Mutating an antibody Fv against a Mycolicibacterium transcriptional regulator

The target is a transcriptional regulator from Mycolicibacterium, possibly a single domain of it: MSHRFQGRCRYCDESFTVSQGDGVFFHLLHCDRCGEAKPIGFEELGELHLRYLESLPNGHCLLDAHRDAYVRVHIAVEPVSTADYRAGVHALAGECGCGGRFRFDAPPRCPVCRSTRITLAQGSGNQSM

The starting Fv, with heavy (HC) and light (LC) chains each numbered sequentially, is: VH: EVQLVQSGAEVKKPGESLKISCKGSGYTSTDGSIHWVRQAPGQRLEWMGSIDLEDGDPAYNQKFKDRFVFSLDTSVSTAYLQISSLKAEDTAVYYCARGRDKDKEYWGQGTTVTVSS VL: DIQMTQSPSSVSASVGDRVTITCSASQGNGLGLNWYQQKPGKAPKLLIYHASSLGSGVPSRFSGSGSGTDFTLTISSLQPEDFATYYCQYLYFDERTFGGGTKLEIK

Co-folded model of the target and the binder:
């Protein structure tokens, strides 16, 4: 689930909201240069996401459990490795306007100075960074 | 009212060490950082780095990763800048500053360091 | 490394004049540009943060503009207390870089 945290930059002391984690219908990626968040929808991924679900032994989309069952019964798709799936998602996400790339493993960044040295507020969301 | 009071002027010889203090008062939060800024005579300001007030984690400008150490003693609300193996080019005024809180920054009065033989 | 070019290095002006000072960064796409005023023997005073936001107690005759790599400080009607040295500071990634300064002198 996607969560919003209060973060503080350790270089410039700015406070800001940080979004992390996938949503119900999307992955959340960040630009590896400026830290801008970009949601990549499962519907937008299309067949690639269906191939990903096929590769998961117990995987399902919470709101798409009905679609998952329908696909498994009625539509044969070739499963995809996690590595190939992530590469496809990165390709669809494309480049950020700042010249960076949206990636699963990119950290959030300070919106003012772009530093990754961020302290997250206790008890408001995921605290591991 | 927030105040940062720095230790007094120092006159040193090359090779010696010194420790500048920056005592804070009047603020109610441990959020933020103390920054260290150097200004040699007639020269521009130079950001040396900072230290986080919550956990004491320092971040250094690459130019100042050698011979310069930031530290905290939270029991007396004091940040320290330690300089070892002093060189003549370390002659400068050294400032501490609290990171910006909304629209205001707080600066110490500066500590003049003279390194001469 | 970020190189900051601040212009002019000095300017002579009269009370009431409009003064413009510029800073250019060699690279960057951030908004973290501060302007400071420094008088002899004193610590710097924050004038502008985030390129255009006024610091606490700063008169409205000071204004800042710009984004990315090019930034401007303007004093719309110079006052006697404005004669000082002005510095920009760019915050980008893990660097904070001051400009070379602009000495504003009375004509």
């Amino acid at each position: 689930m996607s969560h919003r945290f209060q973060g503080r930059c350790r270089y410039c002391d700015e406070s800001f909201t940080v979004s992390q984690g996938d949503g119900v219908f999307f992955h959340l990626l960040h630009c590896d240069r400026c830290g801008e968040a970009k949601p990549i929808g499962f519907e937008e991924l299309g067949e690639l996401h269906l191939r990903y679900l096929e590769s998961l032994p117990n995987g399902h989309c919470l709101l798409d459990a009905h679609r998952d069952a329908y696909v498994r019964v009625h539509i044969a798709v070739e499963p995809v490795s996690t590595a190939d799936y992530r590469a496809g998602v990165h390709a669809l996400a494309g480049e950020c306007g700042c010249g960076g790339r949206f990636r699963f493993d990119a950290p959030p960044r300070c919106p003012v100075c772009r530093s990754t040295r961020i302290t997250l507020a206790q008890g408001s969301g995921n605290q591991s960074m | 009212e927030v105040q940062l009071v720095q230790s007094g002027a120092e006159v040193k010889k090359p090779g010696e060490s010194l420790k500048i203090s920056c005592k804070g008062s009047g603020y109610t939060s441990t959020d933020g950082s103390i920054h260290w800024v150097r200004q040699a005579p007639g020269q521009r300001l130079e950001w040396m780095g900072s230290i986080d007030l919550e956990d004491g984690d320092p971040a250094y400008n690459q130019k100042f990763k050698d011979r310069f150490v930031f530290s905290l003693d939270t029991s007396v609300s004091t940040a320290y800048l330690q300089i070892s193996s002093l060189k003549a080019e370390d002659t400068a005024v050294y400032y501490c500053a609290r990171g910006r809180d909304k629209d205001k920054e707080y600066w110490g009065q500066g500590t003049t360091v003279t390194v001469s033989s | 490394d970020i190189q900051m070019t601040q212009s002019p290095s000095s300017v002579s002006a009269s009370v009431g004049d409009r003064v413009t000072i510029t800073c250019s960064a060699s690279q960057g796409n951030g908004l973290g540009l501060n302007w400071y005023q420094q008088k002899p023997g004193k610590a710097p005073k924050l004038l502008i943060y985030h390129a255009s936001s006024l610091g606490s107690g700063v008169p409205s005759r000071f204004s800042g503009s710009g984004s990315g790599t090019d930034f401007t400080l303007t004093i719309s009607s110079l006052q006697p207390e404005d004669f000082a040295t002005y510095y920009c500071q760019y915050l980008y990634f893990d660097e904070r870089t001051f400009g070379g300064g602009t000495k504003l002198e009375i004509k």

All structures and binding effects here are model predictions, and experiments might show something different.

The first candidate combines HC Pro58Thr, Gly99Ile and Arg100Pro with LC Asn29Ser, and ranks lower than the starting design. In the start, HC Arg100 in CDR-H3 forms a salt bridge with target Glu14, and the backbone of LC Asn29 in CDR-L1 hydrogen-bonds to target Arg114. Proline cannot supply arginine's charge, which may matter, but the candidate has no reliable pose from which to assign blame.

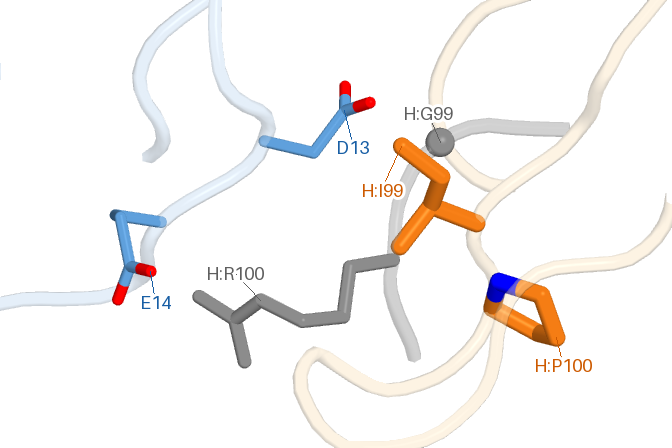
HC Arg100Pro and Gly99Ile overlaid on the starting pose near target Asp13 and Glu14, with old side chains gray, new ones orange and target residues blue. Only one of the repeated predictions is pictured each time, with dashes for its possible hydrogen bonds; the discussion ignores those that don't recur across predictions.

HC Asp57Tyr with LC Gly30Tyr is predicted to weaken binding. HC Asp57 in CDR-H2 pairs with target Arg10 and Arg117, while LC Gly30 only grazes target Val112 and Arg114. The tyrosines remove a complementary charge and add bulk, though their own contacts remain uncertain.

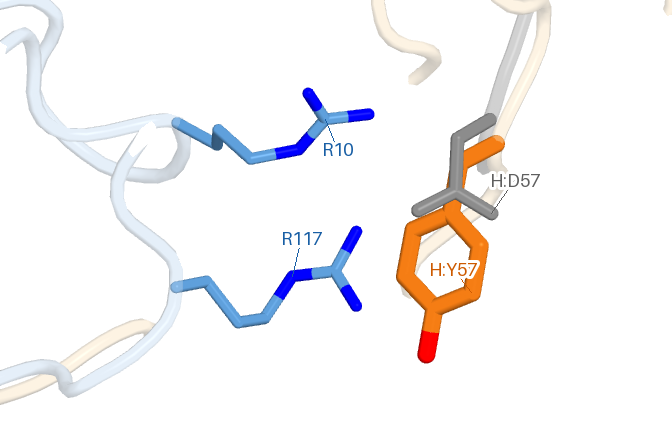
HC Asp57Tyr overlaid on the starting pose beside target Arg10 and Arg117.

HC Glu54Tyr with LC Tyr92Leu is predicted to be tolerated, ranking about level with the start. The faint contacts of HC Glu54 with target Arg8 and Thr119 disappear, and LC Phe93 loses touch with target Arg33. In CDR-L3, LC Leu92 rests against target Arg114 as the tyrosine did, suggesting that this contact needs no ring. The start remains the current lead.

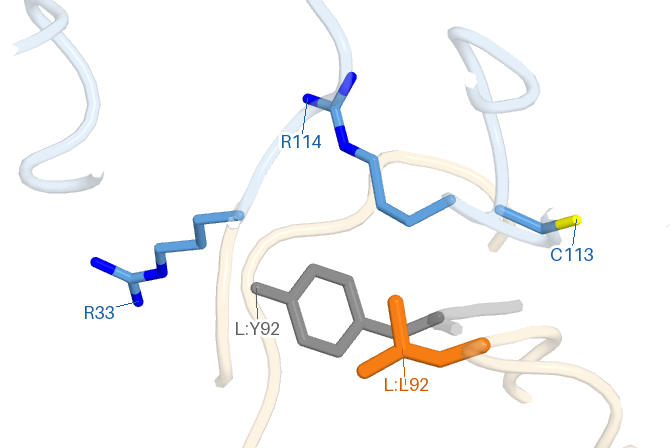
LC Tyr92Leu with target Arg33, Cys113 and Arg114.

The pair HC Asp57Tyr and Ala59Tyr is computed to be unfavorable. The salt bridges of HC Asp57 are again given up, and the small HC Ala59, which nestles against target Tyr11 and Arg117, becomes a large ring. Crowding is plausible, but the model cannot place this candidate with confidence.

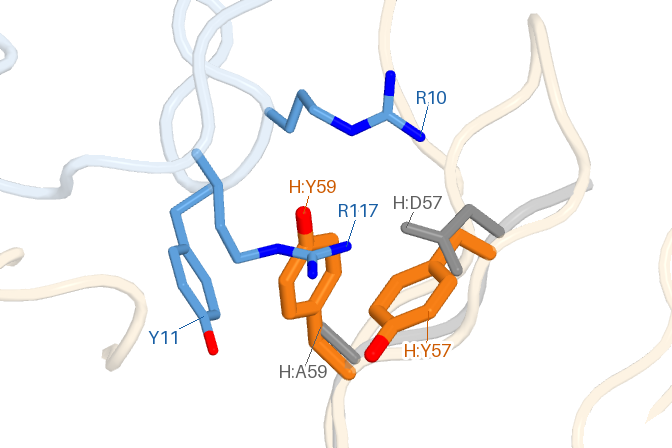
HC Ala59Tyr and Asp57Tyr overlaid on the starting pose near target Arg10, Tyr11 and Arg117.

With HC Ser33His and LC Asn29Asp, the Fv is predicted to bind worse. HC Ser33 in CDR-H1 hydrogen-bonds to target Asp13 and the backbone of target Arg10, and an imidazole ring may not fit where that hydroxyl sits. No dependable pose emerges, so the LC mutation could equally be responsible.

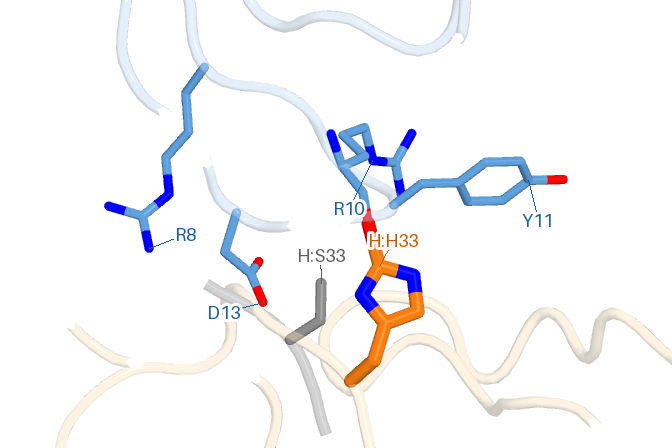
HC Ser33His with target Arg8, Arg10, Tyr11 and Asp13.

LC Phe93Glu and Asp94Gly, both in CDR-L3, are together predicted to strengthen binding. LC Phe93 lay against target Arg33 and Arg114. The glutamate gives up the Arg33 contact, keeps the Arg114 contact and the main-chain hydrogen bond to target Cys113, and adds a salt bridge with target Arg109. LC Gly94 largely loses the aspartate's packing against target Tyr11 and no longer hydrogen-bonds to target Ser115. The new charge pair is the likelier benefit, although it is not tested alone. This candidate becomes the current lead.

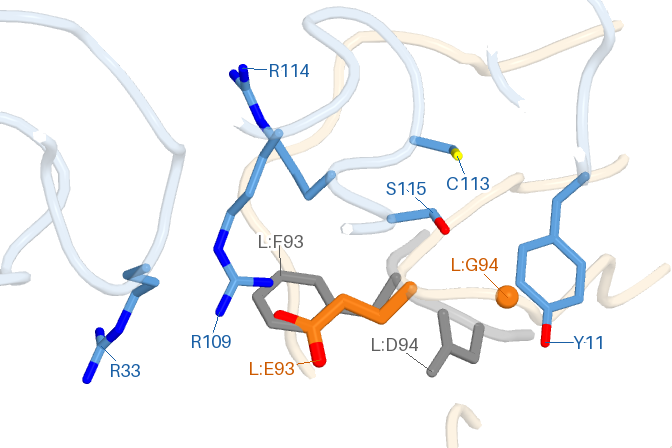
LC Phe93Glu and Asp94Gly among target Tyr11, Arg33, Arg109, Cys113, Arg114 and Ser115.

HC Asp52Glu with Asp57Leu ranks below the current lead. In CDR-H2, HC Asp52 bridges target Arg8 and Arg10, whereas the longer glutamate pairs only with Arg8. HC Leu57 merely brushes target Arg10, losing the aspartate's salt bridges to that residue and to target Arg117. The arginine cluster appears to favor carboxylates at the right reach.

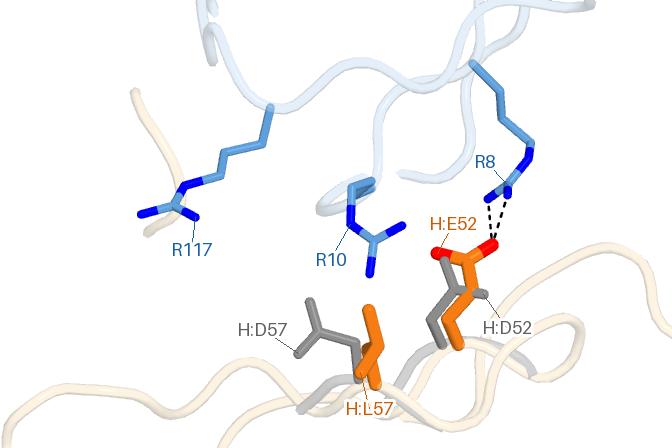
HC Asp52Glu and Asp57Leu facing target Arg8, Arg10 and Arg117.

Combining HC Ser33Thr with LC Asn29Arg, Gly32Ser and Gly94Lys is predicted to be severely damaging. In the current lead, HC Ser33 hydrogen-bonds to target Asp13, LC Asn29 contacts target Arg33 and Arg114, and LC Gly32 shares a main-chain hydrogen bond with target Val112. The added positive charges might be repelled by this arginine-rich surface, but without a trustworthy pose no single mutation can be blamed.

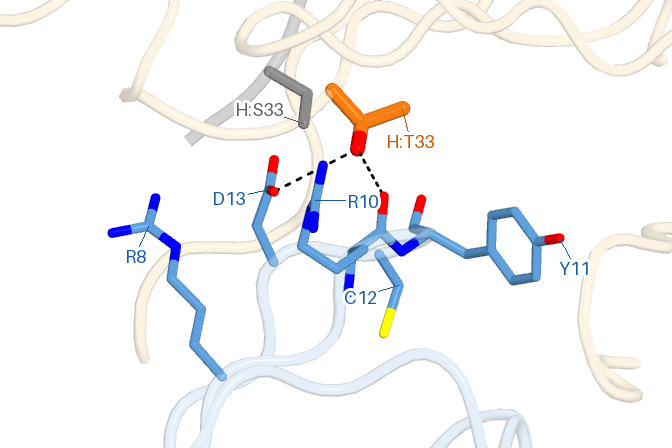
HC Ser33Thr with target Arg8, Arg10, Tyr11, Cys12 and Asp13.

HC Gly32Trp with LC Asn29Val ranks far lower than the current lead. HC Gly32 in CDR-H1 skims target Arg8 and Asp13, where tryptophan may find too little room. Branched valine could also disturb the backbone through which LC Asn29 bonds to target Arg114. Both ideas are tentative, since the binding mode is unresolved.

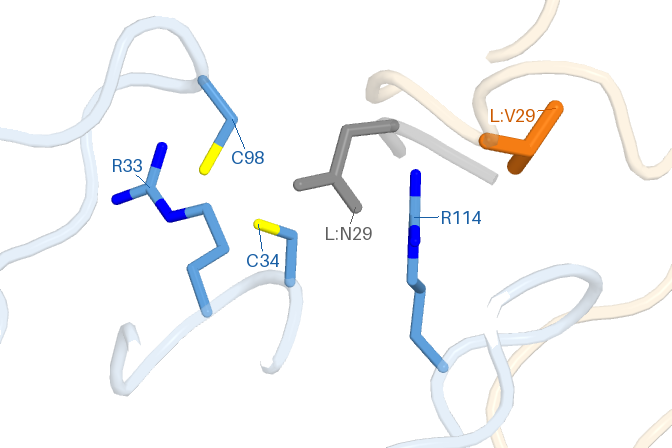
LC Asn29Val overlaid on the lead's pose near target Arg33, Cys34, Cys98 and Arg114.

A candidate carrying HC Asp55Tyr and LC Glu93Lys is predicted to bind much worse. HC Asp55 in CDR-H2 pairs with target Arg10, and LC Glu93 with target Arg109. The mutations neutralize the first charge and reverse the second. No convincing pose is found, consistent with a need for acidic partners at these arginines.

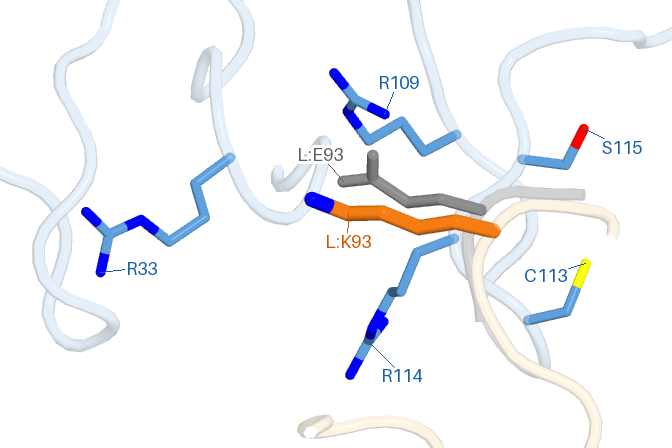
LC Glu93Lys with target Arg33, Arg109, Cys113, Arg114 and Ser115.

HC Pro58Thr with LC Gly94Asp is computed to be favorable. HC Thr58 in CDR-H2 comes into slight contact with target Arg117, and the restored LC Asp94, like the glycine, only grazes target Tyr11 and Ser115. These contacts explain little. Elsewhere, HC His35 now leans against target Tyr11 and hydrogen-bonds to its backbone, a bond that LC Arg96 loses, and HC Asp57 settles against target Arg10. The benefit may therefore be indirect. Both mutations enter the current lead.

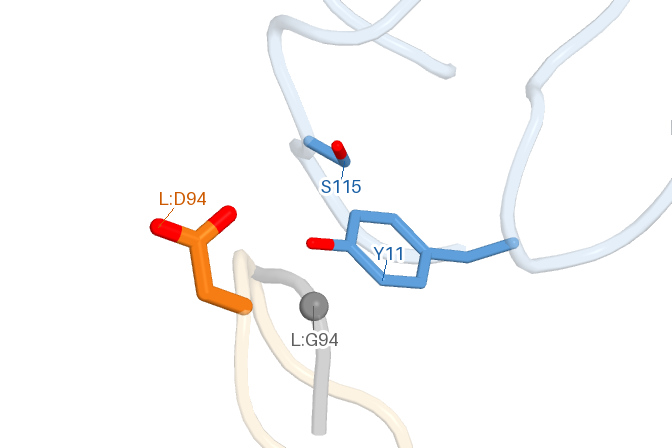
LC Gly94Asp beside target Tyr11 and Ser115.

HC Ser33Thr and Glu54Gln, together with LC Gly30Ser and Tyr92Met, are predicted to be advantageous. HC Thr33 keeps the serine's hydrogen bonds to target Asp13 and also bonds to target Arg8 and the backbone of target Arg10. HC Gln54 replaces the lead's salt bridge to target Arg8 with a hydrogen bond, and LC Met92 preserves the packing against target Arg114.

In CDR-L1, LC Ser30 hydrogen-bonds to the backbone of target Val112, which the glycine scarcely reached. LC Leu31 gains packing against that valine, while LC Gly32 loses its bond to it and LC Arg96 loses contact with target Cys113. Small hydroxyl side chains seem well suited here, although the credit belongs to the whole set, which is carried forward. HC Ser33Thr also appeared in a much lower-ranking candidate, showing how companion mutations can obscure a substitution's effect.

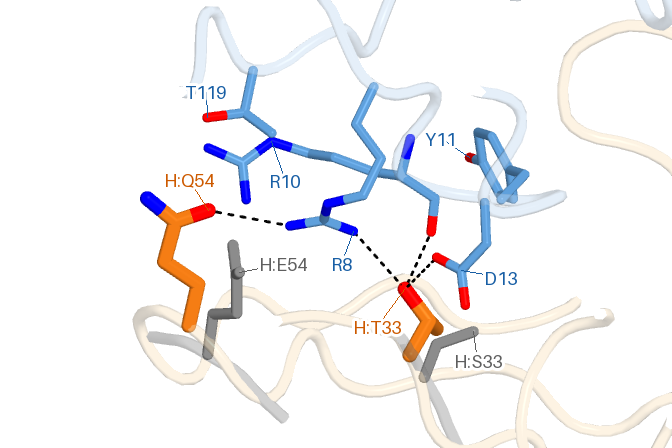
HC Ser33Thr and Glu54Gln with target Arg8, Arg10, Tyr11, Asp13 and Thr119.

HC Ser29Leu and Leu53Ile with LC Leu91Tyr and Met92Arg are predicted to weaken binding greatly. LC Tyr91 gains packing against target Cys12, Val112 and Cys113, and LC Asn29 and Arg96 gain hydrogen bonds to the target backbone. However, LC Arg92 loses the methionine's contact with target Arg114, perhaps through charge repulsion. HC positions 29 and 53 lose touch with target Gln127 and Met129, respectively. HC His35 and Trp47 no longer lie against target Tyr11, and HC Thr33 releases target Arg8. The local gains apparently cannot offset these losses.

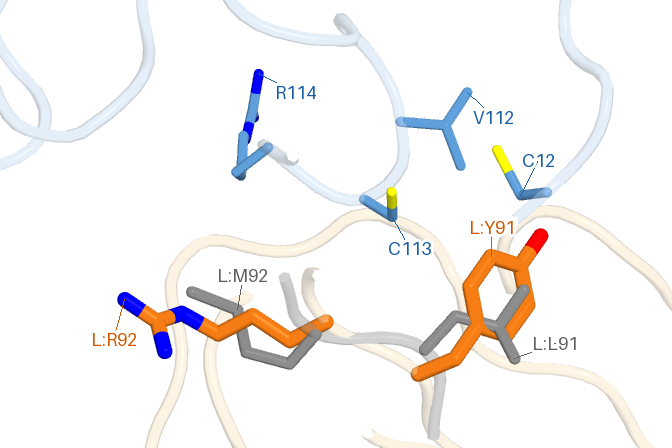
LC Leu91Tyr and Met92Arg with target Cys12, Val112, Cys113 and Arg114.

HC Gly32Ile and Gly99Tyr with LC Gly28Lys and Asp94Ile are computed to be strongly unfavorable. Both HC glycines lie near target Asp13, LC Gly28 is near target Arg33, and LC Asp94 now rests against target Tyr11. Replacing glycines with large residues may crowd the interface or strain the loops, but the pose is too uncertain to tell.

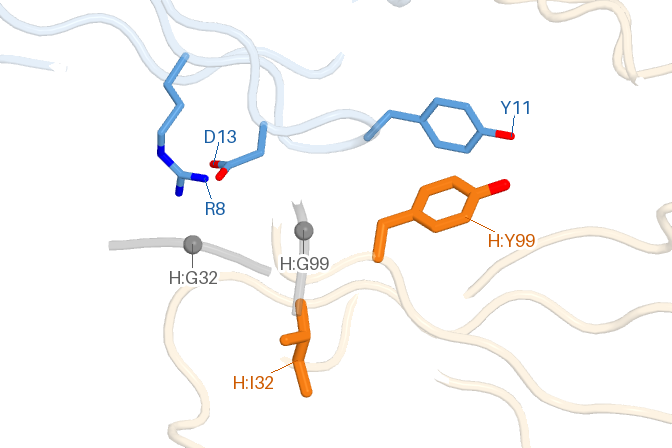
HC Gly99Tyr and Gly32Ile overlaid on the lead's pose near target Arg8, Tyr11 and Asp13.

HC Tyr27Ala, Thr28Phe and Ile34Arg with LC Ser30Arg rank lower than the current lead. None of the new side chains holds a lasting target contact, and the pose shifts. The hydrogen bond from LC Ser30 to target Val112 vanishes, along with the hold of LC Leu31 on that residue's backbone and of LC Asn29 on target Arg33 and Arg114. HC Gly99 gains a backbone bond to target Asp13. Arginine may dislodge CDR-L1, though the CDR-H1 mutations could also act through loop shape.

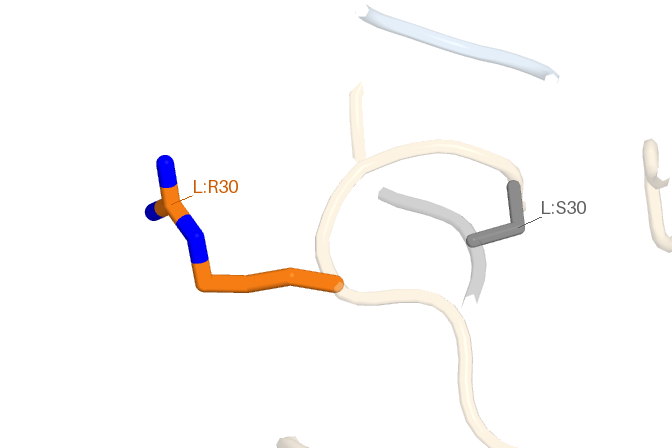
LC Ser30Arg with the previous binder overlaid on the new pose, and no target residue near enough to draw.

The best design overall carries HC Ser33Thr, Glu54Gln and Pro58Thr and LC Gly30Ser, Tyr92Met and Phe93Glu. It ranks far higher than the start, and its interface is predicted with moderate confidence.

Its sequence is: VH: EVQLVQSGAEVKKPGESLKISCKGSGYTSTDGTIHWVRQAPGQRLEWMGSIDLQDGDTAYNQKFKDRFVFSLDTSVSTAYLQISSLKAEDTAVYYCARGRDKDKEYWGQGTTVTVSS VL: DIQMTQSPSSVSASVGDRVTITCSASQGNSLGLNWYQQKPGKAPKLLIYHASSLGSGVPSRFSGSGSGTDFTLTISSLQPEDFATYYCQYLMEDERTFGGGTKLEIK

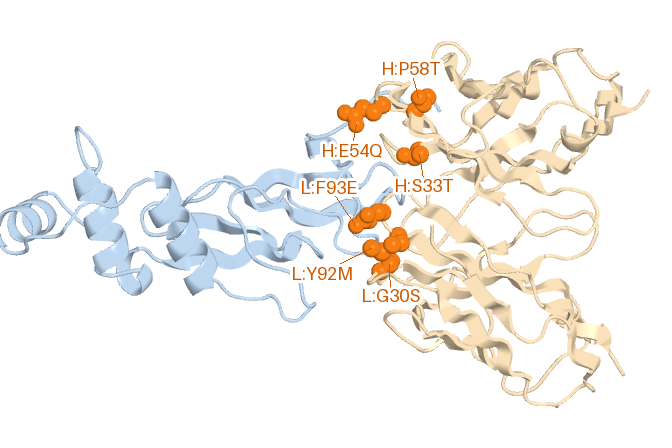
The final complex, with the target pale blue, the binder pale orange and side chains that differ from the start as orange spheres.

The predictions favor a binder that meets this target's arginines with acidic side chains: HC Asp52, Asp55 and Asp57 for target Arg8, Arg10 and Arg117, and LC Glu93 for target Arg109. Target Glu14 takes the opposite charge from HC Arg100 and a hydrogen bond from LC His50. Small hydroxyl residues suit HC 33, beside target Arg8, Arg10 and Asp13, and LC 30, beside the backbone of target Val112.

Target Tyr11 is best kept enclosed by HC His35, Trp47 and Ala59 and LC Asp94 and Arg96. LC Asn29, Leu31 and Glu93 hold target Val112 to Arg114 through backbone hydrogen bonds, and HC Leu53 contacts target Met129. LC 92 accepts varied uncharged side chains able to lie along target Arg114, and HC 54 need not be acidic.

Although the mutations are only seen in combination, the predictions argue against removing the aspartates of CDR-H2, adding positive charge to CDR-L1 or CDR-L3, and putting bulky residues in place of small ones close to the target.